Designing an antibody Fv against the molybdopterin synthase sulfur carrier subunit

Target sequence: MTLFVKFFALSRQAAGTRYLEIRLPEDATAALLMEILGERFPKLRSLSPTLKLAVNWEYADPETILRDGDEVAVIPPVAGG

Starting heavy (HC) and light (LC) chains, each numbered sequentially: VH: QVQLVQSGAEVKKPGSSVKVSCKASGGTFRSPVFSWVRQAPGQGLEWMGWIAAKLGLENYAQKFQGRVIITADESSNTAYMELNSLKSEDTAVYYCAKGLRLGGRSPDDPSPADMAIWGQGTMVTVSS VL: DIVLTQTPLSLPVSLGDQASISCRSSQSHLDRYASRNLHWYLQKPGQSPKLLIYKVSNRFSGVPDRFSGSGSGTDFTLKISRVEAEDLGVYFCSQTAPGDSITFGAGTKLELK

Every structure here is a prediction, and the binding outcomes are computed from those structures rather than measured.

Step 1. The first substitution is R to Q at HC position 105, in CDR-H3, where the arginine rests against the target's V55. The variant shows unchanged predicted binding. The glutamine leaves V55 and only grazes the target's R67, suggesting that the original contact is dispensable. The starting sequence remains the working design.

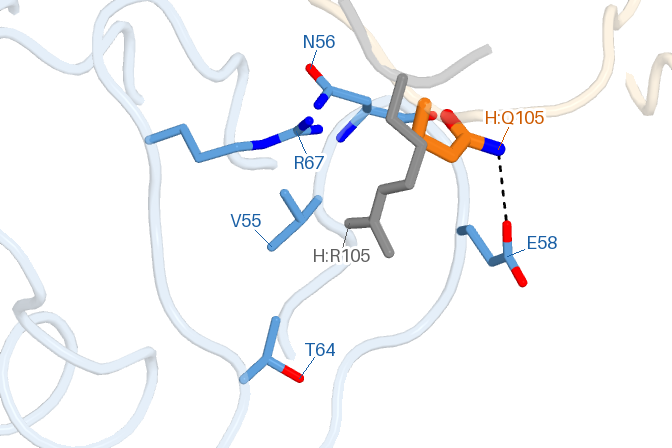
HC R to Q at position 105 near target V55 and R67, with the old side chain gray, the new one orange and target residues blue. Only one of the repeated predictions is pictured each time, with dashes for its possible hydrogen bonds; the text goes by what most predictions agree on, which may be fewer bonds.

Step 2. G to Y at LC position 99 replaces a CDR-L3 glycine that skims the target's R18 and Y19. We'd expect stronger binding, and this becomes the working design. In a shifted pose, the tyrosine lies against target K6, F8, W57, E71, V72 and A73. It hydrogen-bonds to the target backbone at N56, W57 and E71, while its own backbone bonds to K6. A large ring probably fills space that glycine cannot.

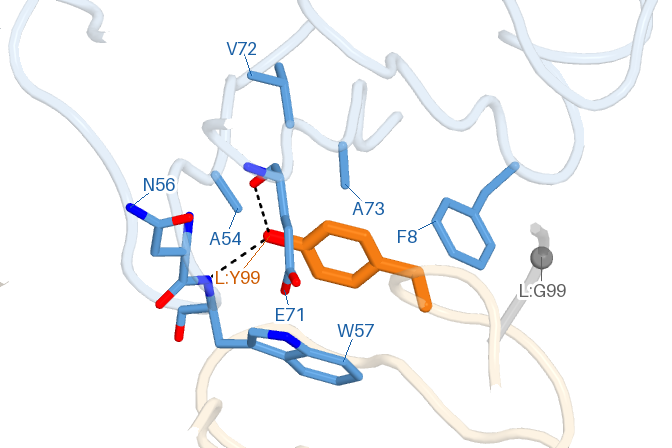
LC G to Y at position 99 among target F8, W57, E71 and A73, with the old binder overlaid on the new pose.

Step 3. Next come P to V at LC position 98 and Y to L at LC position 99. The proline touches target F4 and E71, beside the tyrosine's broad patch. With both substitutions, the binder is predicted to bind less avidly, so neither is kept. The pose moves, the valine meets target R18, and the leucine retains only W57. LC D100 trades its salt bridge with target K6 for one with R12. Losing the ring is a plausible cause, though the proline may matter too.

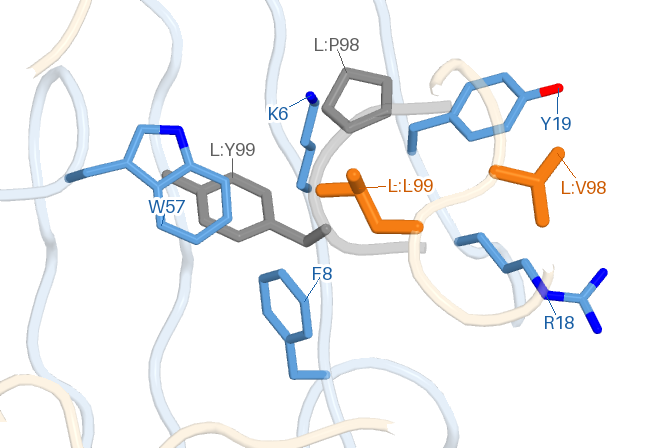
LC P to V at position 98 and Y to L at position 99 near target R18 and W57, with the old binder overlaid on the new pose.

Step 4. P to S at HC position 107, a CDR-H3 site with no stable contact, accompanies D to E at LC position 31, which brushes target F4 and Y19 from CDR-L1. Predicted binding is enhanced, and both enter the working design. The serine only grazes target D68 and G69, and the glutamate makes no lasting contact. The benefit may be indirect: HC P112 now reaches target N56, LC Y33 reaches Y19, and LC Y99 adds A54.

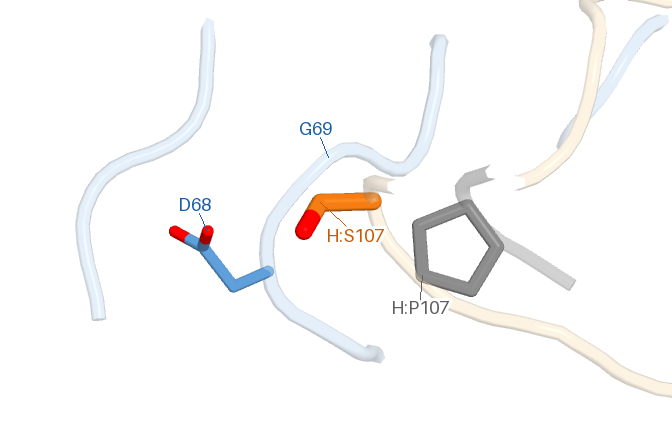
HC P to S at position 107 beside target D68 and G69.

Step 5. L to I at HC position 57 alters a CDR-H2 contact with target F8, while R to Y at LC position 36 replaces a CDR-L1 residue skimming target T2, F4, D68 and G69. When both are introduced, modelled binding is essentially unchanged, and neither is adopted. The isoleucine touches F8 and I75, while the tyrosine finds no partner. Either aliphatic side chain seems to suit this hydrophobic spot at HC 57.

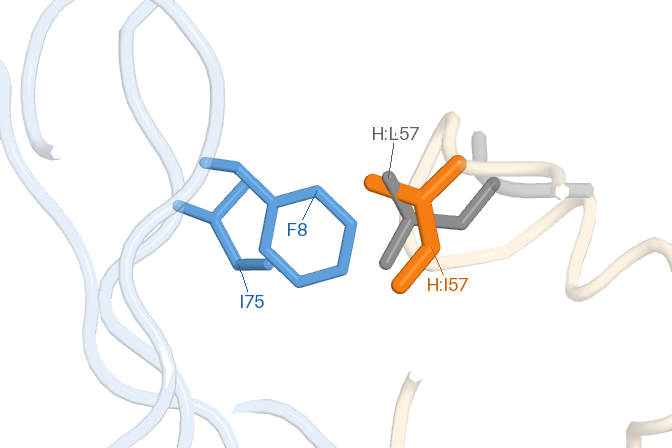
HC L to I at position 57 beside target F8 and I75.

Step 6. R to K at LC position 32, which lies against target F4, is paired with Y to M at LC position 99, in the patch around target W57. Judged against the working design, the pair confers diminished predicted binding and is dropped. The lysine sits near the target's like-charged R23. Methionine touches K6, W57 and A73 but misses F8, A54, E71 and V72. Charge repulsion and poorer filling could both contribute.

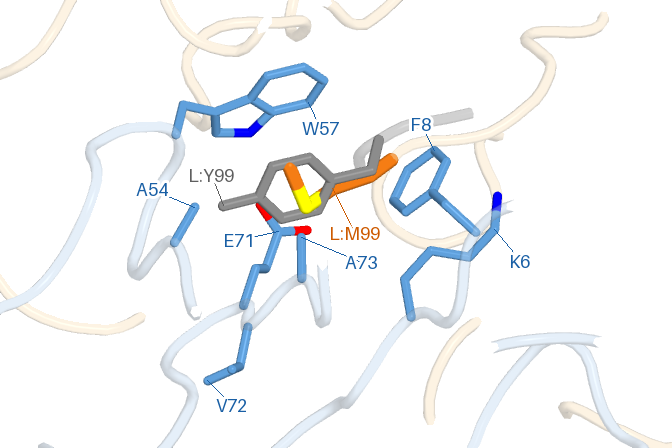
LC Y to M at position 99 among target K6, F8, W57 and A73.

Step 7. The same F4 and W57 contacts are probed with R to S at LC position 32 and Y to T at LC position 99. This variant shows reduced computed binding and is set aside. The serine hydrogen-bonds to target E21, but the threonine sits by R18 and Y19, away from the tyrosine's patch. It is probably too small to serve as an anchor, although its effect is not isolated.

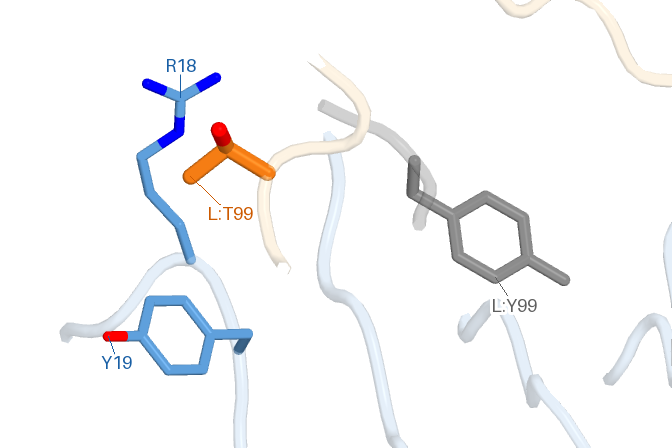
LC Y to T at position 99 near target R18 and Y19, with the old binder overlaid on the new pose.

Step 8. S to G at HC position 107, barely reaching target D68 and G69, joins Y to W at LC position 99, in the W57 patch. We'd expect binding on par with the working design, which stays. Glycine grazes the same residues as serine. Tryptophan covers the same surface as tyrosine without its hydrogen bonds to the target backbone, suggesting that aromatic bulk matters more than the hydroxyl.

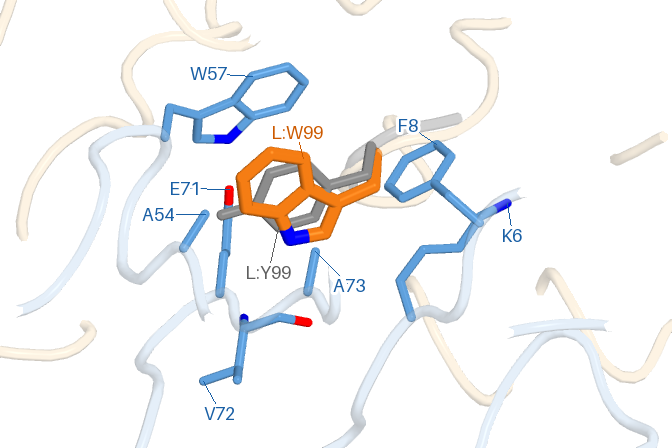
LC Y to W at position 99 among target K6, F8, A54, W57, E71, V72 and A73.

Step 9. R to P at LC position 32 and R to K at LC position 36 replace the arginine on target F4 and the one loosely near T2, F4, D68 and G69. The binder is expected to bind less avidly, and both are discarded. Neither new residue holds a contact, and LC Y99 loses target A54 and its hydrogen bond to N56. Proline may distort CDR-L1, but the two effects cannot be separated.

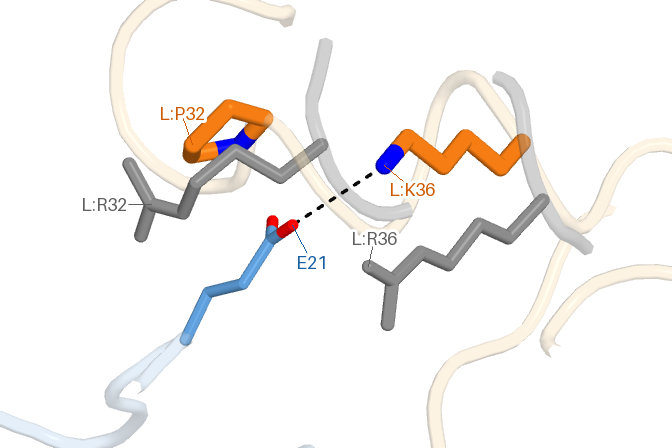
LC R to P at position 32 and R to K at position 36 with target E21, the old binder overlaid on the new pose.

Step 10. P to Y at HC position 112 changes a CDR-H3 residue nestled against target N56 and W57. With it comes R to L at LC position 36, at the fringe near target F4. Predicted binding is reduced, so the working design stands. The pose shifts, the tyrosine keeps only W57, and the leucine has no steady partner. HC S111 also loses its hydrogen bond to target E71, perhaps because the larger ring displaces the loop.

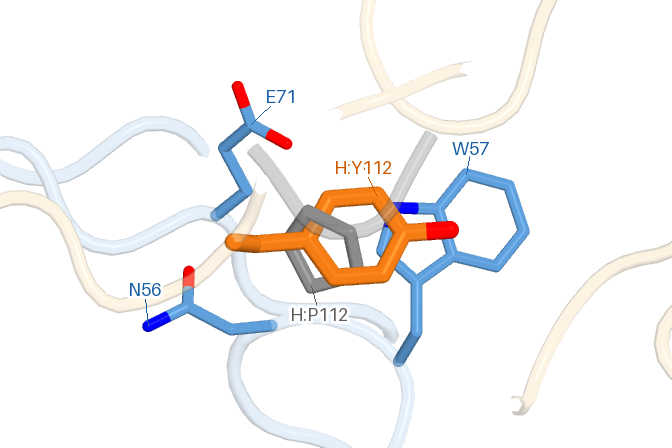
HC P to Y at position 112 near target N56, W57 and E71.

Step 11. This step combines T to I at HC position 28, V to L at HC position 33, L to P at HC position 100 and R to K at LC position 32. The valine touches target W57 and the arginine F4, while the others have no stable contact. Modelled binding is weakened, and none is retained. HC L33 keeps W57 and LC K32 pairs with target D68, but HC R101 loses its salt bridge to target E58. The neighbouring new proline might be responsible by reshaping CDR-H3.

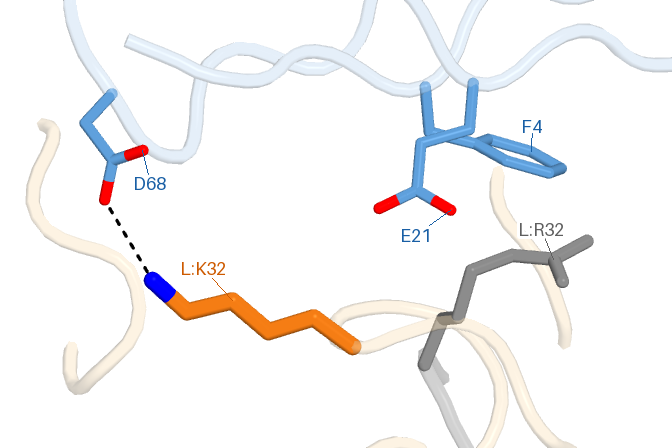
LC R to K at position 32 near target F4, E21 and D68.

Step 12. L to F at HC position 55 is paired with P to T at HC position 112. The CDR-H2 leucine lies against target A54, W57, E58, Y59 and I75, with a backbone hydrogen bond to Y59, and the proline touches N56 and W57. The pair confers greatly diminished predicted binding and is rejected. In a shifted pose, phenylalanine loses E58 and the hydrogen bond, while threonine disengages. Disturbing two contacts around W57 at once probably explains the large drop.

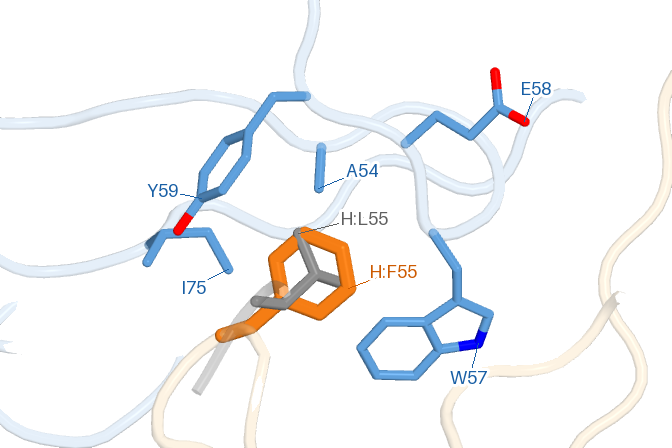
HC L to F at position 55 among target A54, W57, E58, Y59 and I75.

Step 13. The substitutions are F to D at HC position 34, E to D at LC position 31, Y to F at LC position 33 and T to R at LC position 96. Only the tyrosine has a steady contact, with target Y19. The variant shows improved predicted binding and becomes the working design. As the pose shifts, LC F33 settles on target F4 and E21, and LC R96 in CDR-L3 lies against W57 while forming a salt bridge with E71. Neither aspartate engages the target. Arginine suits an aromatic and acidic neighbourhood, though no single substitution can be credited.

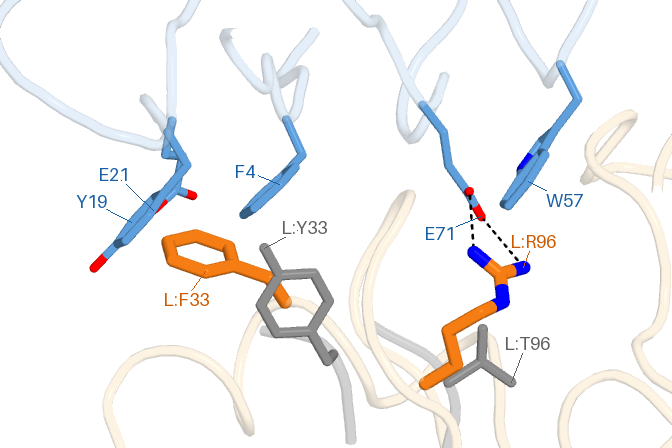
LC Y to F at position 33 and T to R at position 96 near target F4, Y19, E21, W57 and E71.

Step 14. A to P at HC position 53 changes a CDR-H2 residue with no stable target contact. We'd expect binding to match the working design's, so the alanine stays. The proline makes no contact either, and the loop apparently tolerates its rigidity.

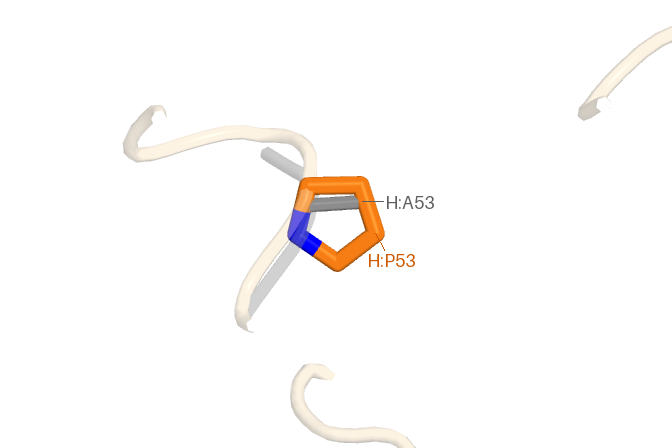
HC A to P at position 53, with no target residue close enough to draw.

Step 15. W to F at HC position 50 alters a contact with target W57, and L to Q at HC position 55 replaces the leucine spanning target A54, W57, E58, Y59 and I75. With this pair, the binder is predicted to bind far less avidly, and neither substitution is kept. Phenylalanine still touches W57. Glutamine touches it too and hydrogen-bonds to its backbone, but abandons the rest of the leucine's patch. A polar amide probably fits this largely hydrophobic surface poorly, and the smaller ring at HC 50 may add to the loss.

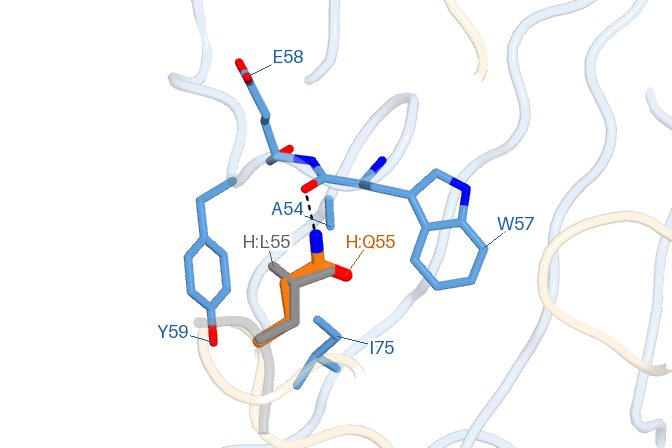
HC L to Q at position 55 near target A54, W57, E58, Y59 and I75.

The best design comes from step 13, with a confidently modelled interface and far better predicted binding than the start. It carries F to D at position 34 and P to S at position 107 in HC, plus Y to F at position 33, T to R at position 96 and G to Y at position 99 in LC.

Final sequences: VH: QVQLVQSGAEVKKPGSSVKVSCKASGGTFRSPVDSWVRQAPGQGLEWMGWIAAKLGLENYAQKFQGRVIITADESSNTAYMELNSLKSEDTAVYYCAKGLRLGGRSSDDPSPADMAIWGQGTMVTVSS VL: DIVLTQTPLSLPVSLGDQASISCRSSQSHLDRFASRNLHWYLQKPGQSPKLLIYKVSNRFSGVPDRFSGSGSGTDFTLKISRVEAEDLGVYFCSQRAPYDSITFGAGTKLELK

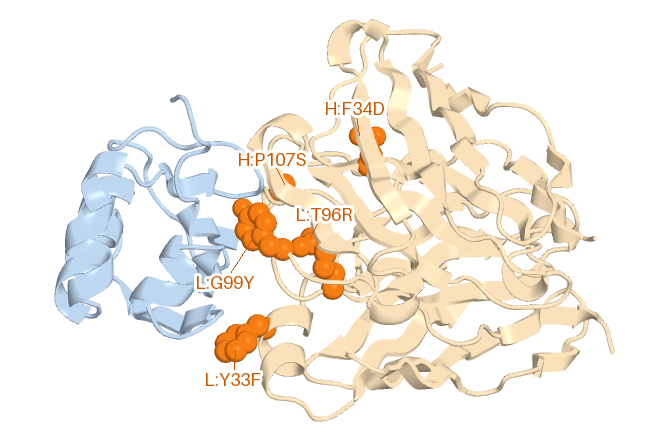
The final complex, with the target pale blue, the binder pale orange and side chains that differ from the start as orange spheres.

The predictions favor a binder that surrounds the target's W57 and covers the adjoining strands. The clearest preference is a large aromatic at LC 99, tyrosine or tryptophan, reaching target K6, F8, W57 and E71 through A73. Leucine at HC 55, tryptophan at HC 50 and proline at HC 112 complete the packing around W57, while leucine or isoleucine at HC 57 covers target F8 and I75.

Around this core, the best model has LC F33 on target F4 and matches charges: HC R101 with target E58, LC R96 with E71, LC R32 with E21 and LC D100 with K6. The predictions argue against smaller, nonaromatic residues at LC 99 and against replacing HC L55, HC P112 or LC R32, although those losses all come from combined substitutions.